# Shaping a nanobody to a DUF1918 protein

A tryptophan, with its broad aromatic ring and hydrogen-bonding nitrogen, sits on one strand of this site. The target is a DUF1918 domain-containing protein from Nocardiaceae, possibly just one domain of it, and the binder is a nanobody. All structures here are modelled, so every effect on binding is a prediction rather than a measurement.

Target sequence: MHAEPGDWLVVKGTIVDTPDDVGQIVEVRQADGGTPYRVRWLRNDHEALLFPGPDAHVVTAADKLKADSHEQSRIAELQQAIARQPQARRA

Starting nanobody: QVQLQESGGGLVQPGGSLRLSCAASGSTDGIDAEGWYRQPPGKQREWVATIWRRGSINYADSVKGRFAISRDNAKNTVYLQMNDLKPEDTAVYYCNAVKNRRLSWGQGTQVTVSS

Numbering is sequential along each chain. Mutations are always in the nanobody, whose binding loops are CDR1, CDR2 and CDR3. Each candidate is compared with the working design, the best so far.

## 1. Positions 54 and 56

In CDR2, Arg54 rests against the target's Asp45, and Ser56 hydrogen-bonds to target Arg40 and Asp45. Would a candidate changing arginine 54 to glycine and serine 56 to threonine be preferred over the working design?

No, neither is predicted to bind better, and the starting nanobody stays. Gly54 only grazes Asp45. Thr56 loses the bond to Arg40 but keeps the one to Asp45, so its hydroxyl probably does part of serine's job.

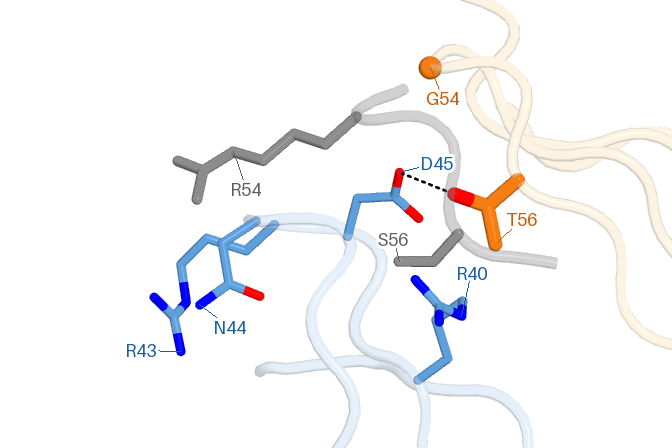
Arginine 54 to glycine and serine 56 to threonine near target Arg40 and Asp45, with old side chains gray, new ones orange and target residues blue. In every panel, a dashed line is a polar contact in that particular model; the text counts only contacts that most of the models share.

## 2. Positions 54 and 101

Arg54 touches target Asp45, while Arg101 in CDR3 touches target Val22. Would changing arginine 54 to histidine and arginine 101 to tyrosine help or hurt?

Neither, really, in the prediction, so nothing is kept. The pose shifts, His54 scarcely reaches Asp45, and Tyr101 meets target Val22, Leu42 and Ile82. That added hydrophobic contact brings no net gain.

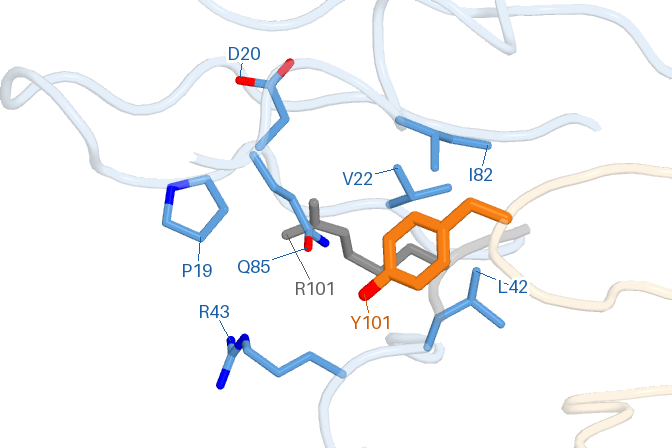
Arginine 101 to tyrosine, with target Val22, Leu42 and Ile82.

## 3. Positions 50 and 52

In CDR2, Thr50 hydrogen-bonds to target Gln24, and Trp52 lies against target Trp8, Gln24, Arg40 and Leu42. Would you expect threonine 50 to glutamate and tryptophan 52 to glutamate to destabilise the complex?

Yes, the predicted loss is large, and no reliable pose emerges. Replacing a broad ring and crowding negative charges beside a partly hydrophobic surface is a plausible cause.

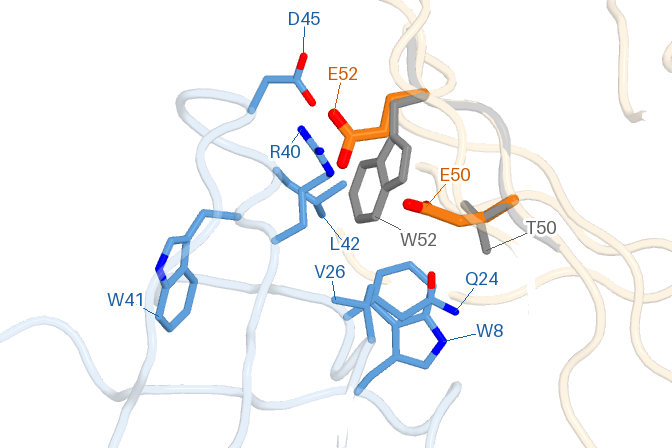
Threonine 50 to glutamate and tryptophan 52 to glutamate, overlaid on the earlier pose near target Trp8, Gln24, Arg40 and Leu42.

## 4. Positions 56 and 58

Ser56 bonds to target Arg40 and Asp45. Nearby, Asn58 touches target Val26 and bonds to Arg40 and Glu47. Would serine 56 to alanine with asparagine 58 to tyrosine be preferred?

Yes, this candidate is predicted to bind better and becomes the working design. Ala56 gives up its hydrogen bonds but still touches Arg40. Tyr58 keeps asparagine's bonding partners and lays its ring against Val26, Arg40 and Glu47. Combining packing with polar bonds probably suits this mixed surface, though the mutations are not tested separately. The pose also shifts, and the backbone of nanobody Arg54 now bonds to target Asp45.

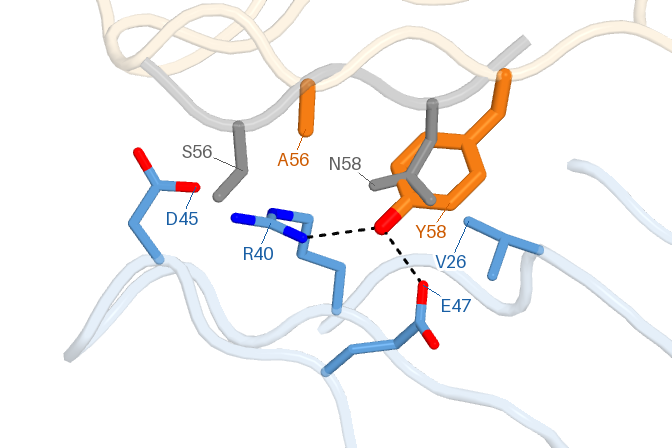
Serine 56 to alanine and asparagine 58 to tyrosine, with target Val26, Arg40, Asp45 and Glu47.

## 5. Positions 52 and 103

Trp52 now contacts target Gln24, Arg40, Trp41 and Leu42, while Leu103 in CDR3 contacts target Trp8 and Lys64. Would tryptophan 52 to tyrosine and leucine 103 to phenylalanine help or hurt?

They are predicted to hurt, and are dropped. Phe103 keeps leucine's partners and adds a backbone bond to target Asp68. Tyr52 bonds to Gln24 but loses Trp41, and neighbouring CDR2 contacts disappear, suggesting that the smaller ring supports the loop less well.

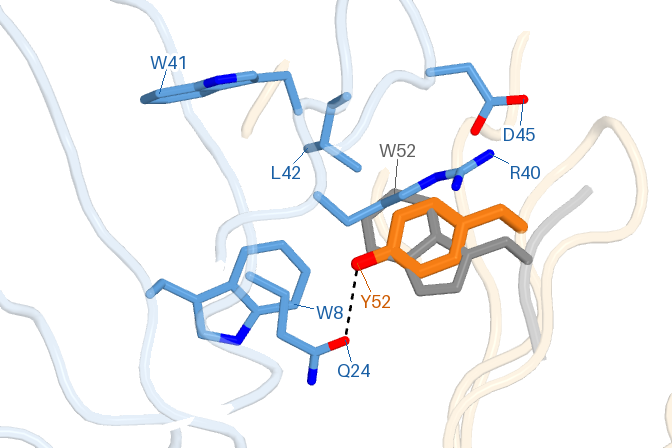
Tryptophan 52 to tyrosine, with target Gln24, Arg40, Trp41 and Leu42.

## 6. Positions 54 and 58

Arg54 holds target Asp45, and Tyr58 spans target Val26, Arg40 and Glu47. Would you expect arginine 54 to lysine and tyrosine 58 to valine to destabilise the complex?

Yes, the modelled complex fares far worse. In a shifted pose, Lys54 hardly meets Asp45 and Val58 retains only Val26. Valine is short and has no polar group, which likely explains losing Arg40 and Glu47.

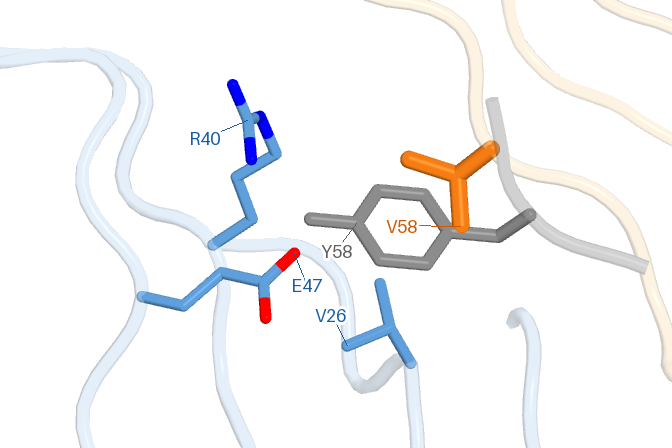
Tyrosine 58 to valine, with target Val26, Arg40 and Glu47.

## 7. Positions 52 and 101

Trp52 covers the target's Gln24 and Arg40 to Leu42. Arg101 touches target Pro19, Val22 and Leu42, and its backbone bonds to Lys64. Would tryptophan 52 to tyrosine with arginine 101 to glutamine be preferred?

No, predicted binding is about equal, so the working design stands. Gln101 adds bonds to the target backbone at Asp20 and Val22, while Tyr52 loses Trp41 and Leu42. The gains and losses may cancel.

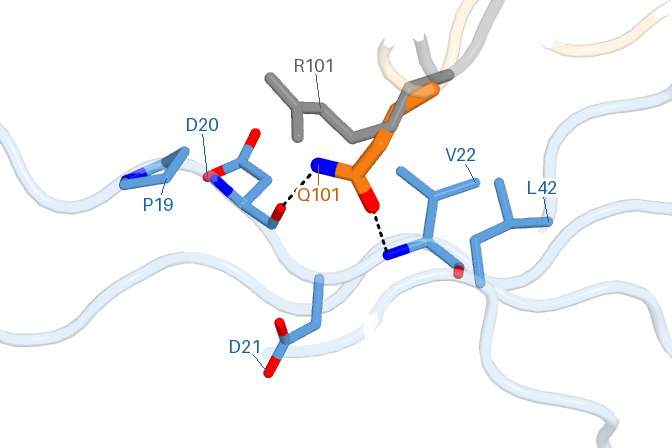
Arginine 101 to glutamine, with target Pro19, Asp20, Val22 and Leu42.

## 8. Positions 32 and 103

The nanobody's Asp32, in CDR1, touches target Leu42, and Leu103 touches target Trp8 and Lys64. Would aspartate 32 to threonine and leucine 103 to isoleucine help or hurt?

They hurt greatly in the prediction. The nanobody moves, leaving Thr32 brushing target Glu4 and Ile103 against the target's own Asp32. Both new side chains branch close to the backbone and may fit the original arrangement poorly.

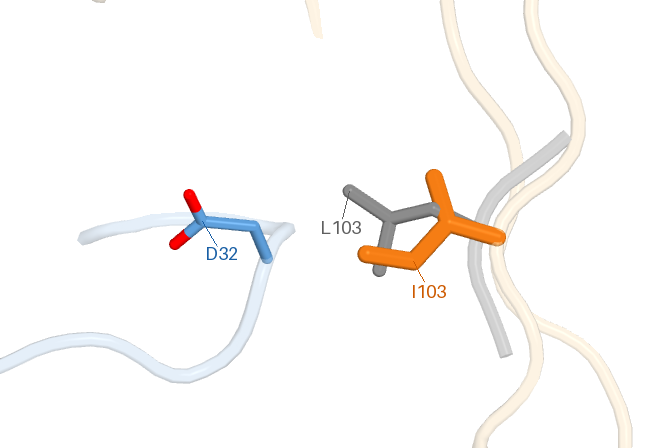
Leucine 103 to isoleucine near target Asp32, with the old binder overlaid on the new pose.

## 9. Positions 32 and 52

Nanobody Asp32 and Trp52 share target Leu42, and Trp52 also reaches Gln24, Arg40 and Trp41. Would you expect aspartate 32 to glutamate and tryptophan 52 to phenylalanine to destabilise the complex?

Yes, severely: the prediction yields no dependable pose. Phenylalanine lacks the polar group of tryptophan or tyrosine, and glutamate may be too long, but neither can be singled out.

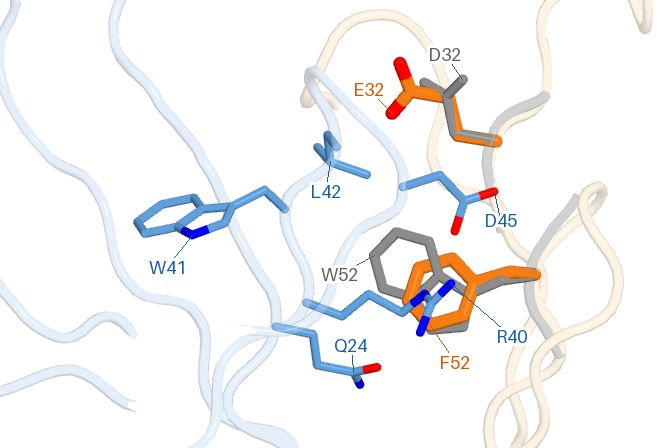
Aspartate 32 to glutamate and tryptophan 52 to phenylalanine, overlaid on the earlier pose near target Gln24, Arg40 and Leu42.

## 10. Positions 101 and 103

Arg101 lies by target Pro19, Val22 and Leu42, and Leu103 by target Trp8 and Lys64. Would arginine 101 to glutamine with leucine 103 to phenylalanine be preferred?

Yes, it is predicted to bind better and becomes the working design. Gln101 bonds to the backbone of target Asp20 while keeping Val22 and Leu42, and Phe103 offers Trp8 and Lys64 an aromatic face. Nanobody Trp52 gains contact with target Trp8 and Asp45 and a bond to Gln24, although framework Tyr37 loses bonds to target Gly6 and Gln24. Neither mutation brought a gain alongside Tyr52, so the benefit may depend on Trp52 or on their pairing.

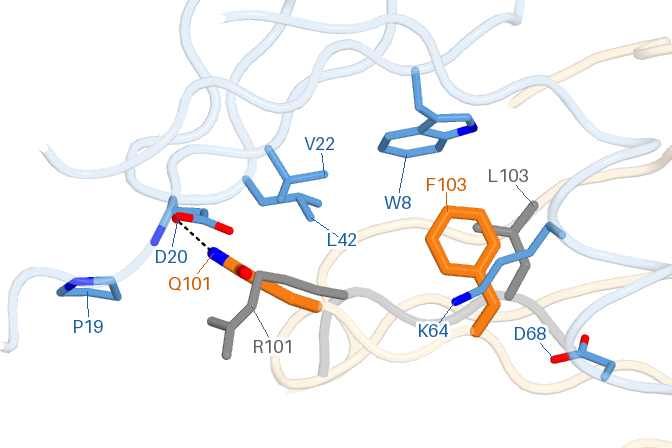
Arginine 101 to glutamine and leucine 103 to phenylalanine, with target Trp8, Asp20, Val22, Leu42 and Lys64.

## 11. Positions 54 and 58

Arg54 contacts target Asp45, and Tyr58 bonds to target Arg40 and Glu47 beside Val26. Would arginine 54 to glycine and tyrosine 58 to glutamine help or hurt?

They are predicted to hurt badly, leaving the pose uncertain. Gly54 was tolerated in the starting nanobody, which casts suspicion on losing tyrosine's ring, although the surroundings have since changed.

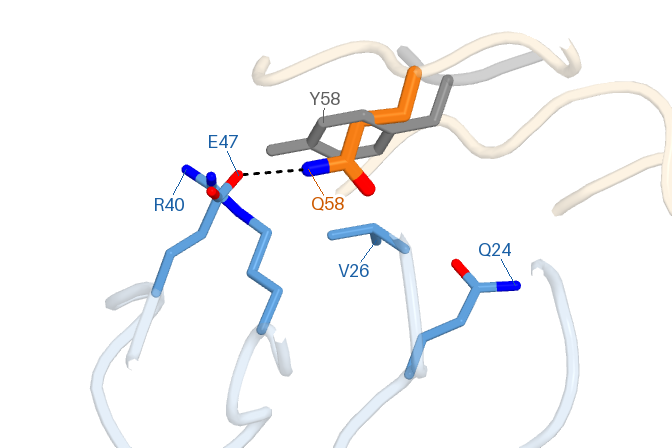
Tyrosine 58 to glutamine, with target Val26, Arg40 and Glu47.

## 12. Positions 50 and 54

Thr50 hydrogen-bonds to target Gln24, and Arg54 holds target Asp45. Would you expect threonine 50 to isoleucine and arginine 54 to lysine to destabilise the complex?

Yes, the modelled complex is less favourable, and neither mutation is kept. Lys54 retains Asp45 and adds a bond to the backbone of target Asn44. Ile50 touches target Trp8 and Gln24 but has no hydroxyl, so the lost Gln24 bond is the likelier cost.

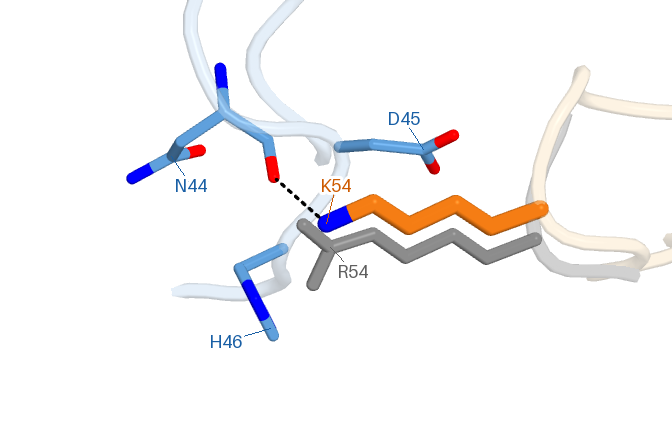
Arginine 54 to lysine, with target Asn44, Asp45 and His46.

## 13. Positions 53 and 103

Arg53 in CDR2 only skims target Asp45, whereas Phe103 sits against target Trp8 and Lys64. Would arginine 53 to histidine with phenylalanine 103 to glutamate be preferred?

No, the working design is predicted to bind far better, and the candidate finds no convincing placement. Glutamate could in principle pair with Lys64, but it is probably a poor cover for Trp8. His53 may also contribute.

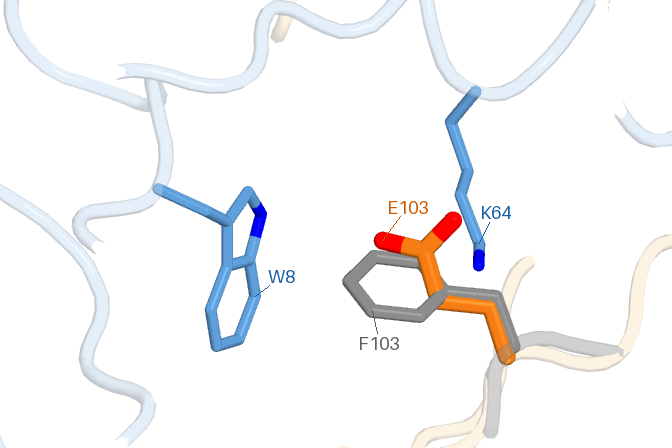
Phenylalanine 103 to glutamate, overlaid on the earlier pose near target Trp8 and Lys64.

## 14. Positions 54 and 56

Arg54 meets target Asp45, and Ala56 meets target Arg40. Would arginine 54 to histidine and alanine 56 to leucine help or hurt?

They hurt heavily in the model. His54 nearly loses Asp45, Leu56 still touches Arg40, and nanobody Trp52 lets go of target Trp8 and Asp45. Since His54 was tolerated earlier, leucine's bulk may be disturbing the loop.

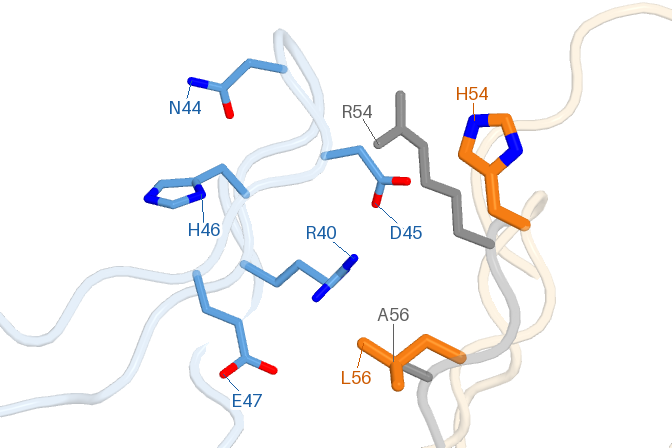
Arginine 54 to histidine and alanine 56 to leucine, with target Arg40 and Asp45.

## 15. Positions 53 and 101

Arg53 lies at the fringe of target Asp45, while Gln101 bonds to the target's Asp20 backbone and touches Val22 and Leu42. Would you expect arginine 53 to glutamate and glutamine 101 to isoleucine to destabilise the complex?

Yes, by a wide predicted margin. Glu53 makes no lasting contact, and Ile101 keeps Val22 and Leu42 but loses Asp20. Nanobody Trp52 also loses packing against target Trp8, Gln24 and Asp45. Repulsion between Glu53 and Asp45 could be unsettling CDR2.

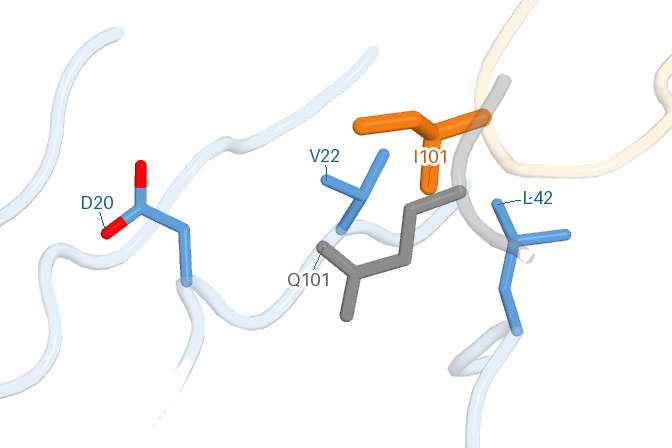
Glutamine 101 to isoleucine, with target Asp20, Val22 and Leu42.

## 16. Positions 32 and 58

Nanobody Asp32 touches target Leu42, and Tyr58 bridges target Val26, Arg40 and Glu47. Would aspartate 32 to arginine with tyrosine 58 to tryptophan be preferred?

No, it is predicted to bind far worse, with no trustworthy pose. Tryptophan is bulkier and lacks tyrosine's hydroxyl, while arginine reverses a charge. Either could be responsible.

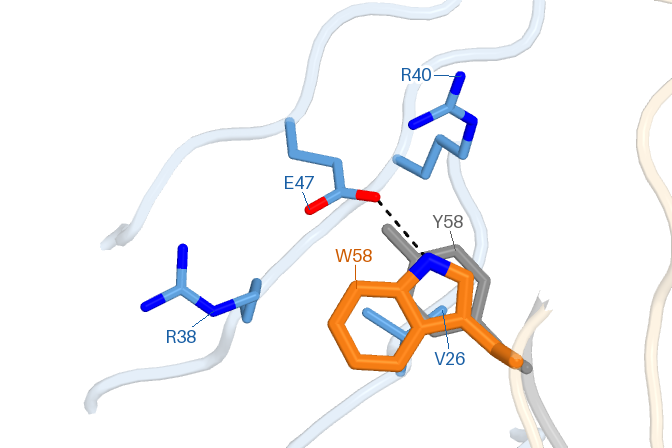
Tyrosine 58 to tryptophan, with target Val26, Arg40 and Glu47.

## 17. Positions 52 and 103

Trp52 spans target Trp8, Gln24, Arg40, Trp41, Leu42 and Asp45, while Phe103 touches target Trp8 and Lys64. Would tryptophan 52 to arginine and phenylalanine 103 to leucine help or hurt?

They are predicted to hurt sharply, and no clear pose is found. Leu103 served in earlier working designs, so the likelier problem is Arg52, which removes the ring and brings positive charge near target Arg40.

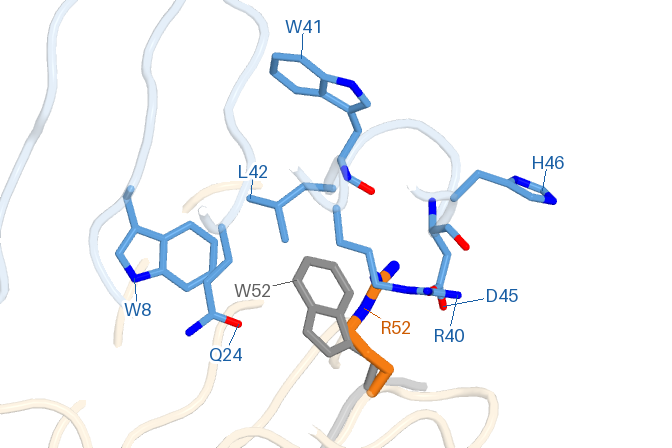
Tryptophan 52 to arginine, overlaid on the earlier pose near target Trp8, Gln24, Arg40 and Leu42.

## What this target wants

Candidate 10 is the best overall, carrying Ala56, Tyr58, Gln101 and Phe103. It is predicted to bind far better than the start, though its interface is modelled with only moderate confidence.

Final nanobody: QVQLQESGGGLVQPGGSLRLSCAASGSTDGIDAEGWYRQPPGKQREWVATIWRRGAIYYADSVKGRFAISRDNAKNTVYLQMNDLKPEDTAVYYCNAVKNQRFSWGQGTQVTVSS

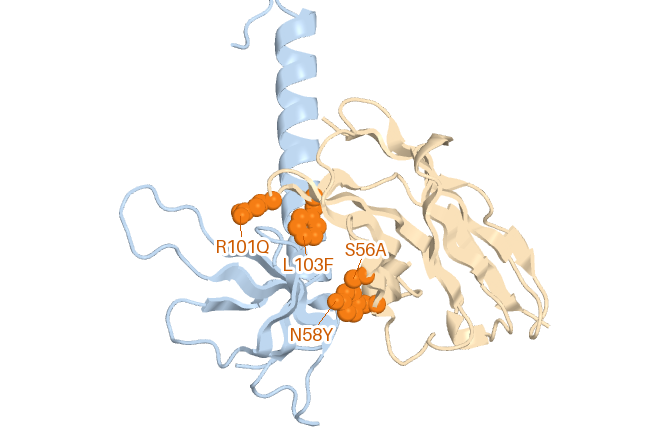
The final complex, with the target pale blue, the nanobody pale orange and side chains that differ from the start as orange spheres.

Because the mutations come in pairs, advice on single positions is inferred. In CDR2, the predictions favor tryptophan at 52, spread across the target's Trp8, Gln24 and Arg40 to Leu42, and tyrosine at 58, offering a ring and a hydroxyl to target Val26, Arg40 and Glu47. Around these they favor a small residue at 56 and threonine at 50 to bond with target Gln24. Arginine remains at 54, though the starting nanobody tolerates replacements.

In CDR3, they favor glutamine at 101, reaching the target's Asp20 backbone, together with phenylalanine at 103 against target Trp8. Val98 and framework Tyr37 also meet that tryptophan but are untested.

The predictions argue against charge at 52 or 103, bulk at 56 and replacing Tyr58. They also counsel leaving nanobody Asp32 and Arg53 alone: their contacts are modest, yet every candidate that changes either fares far worse.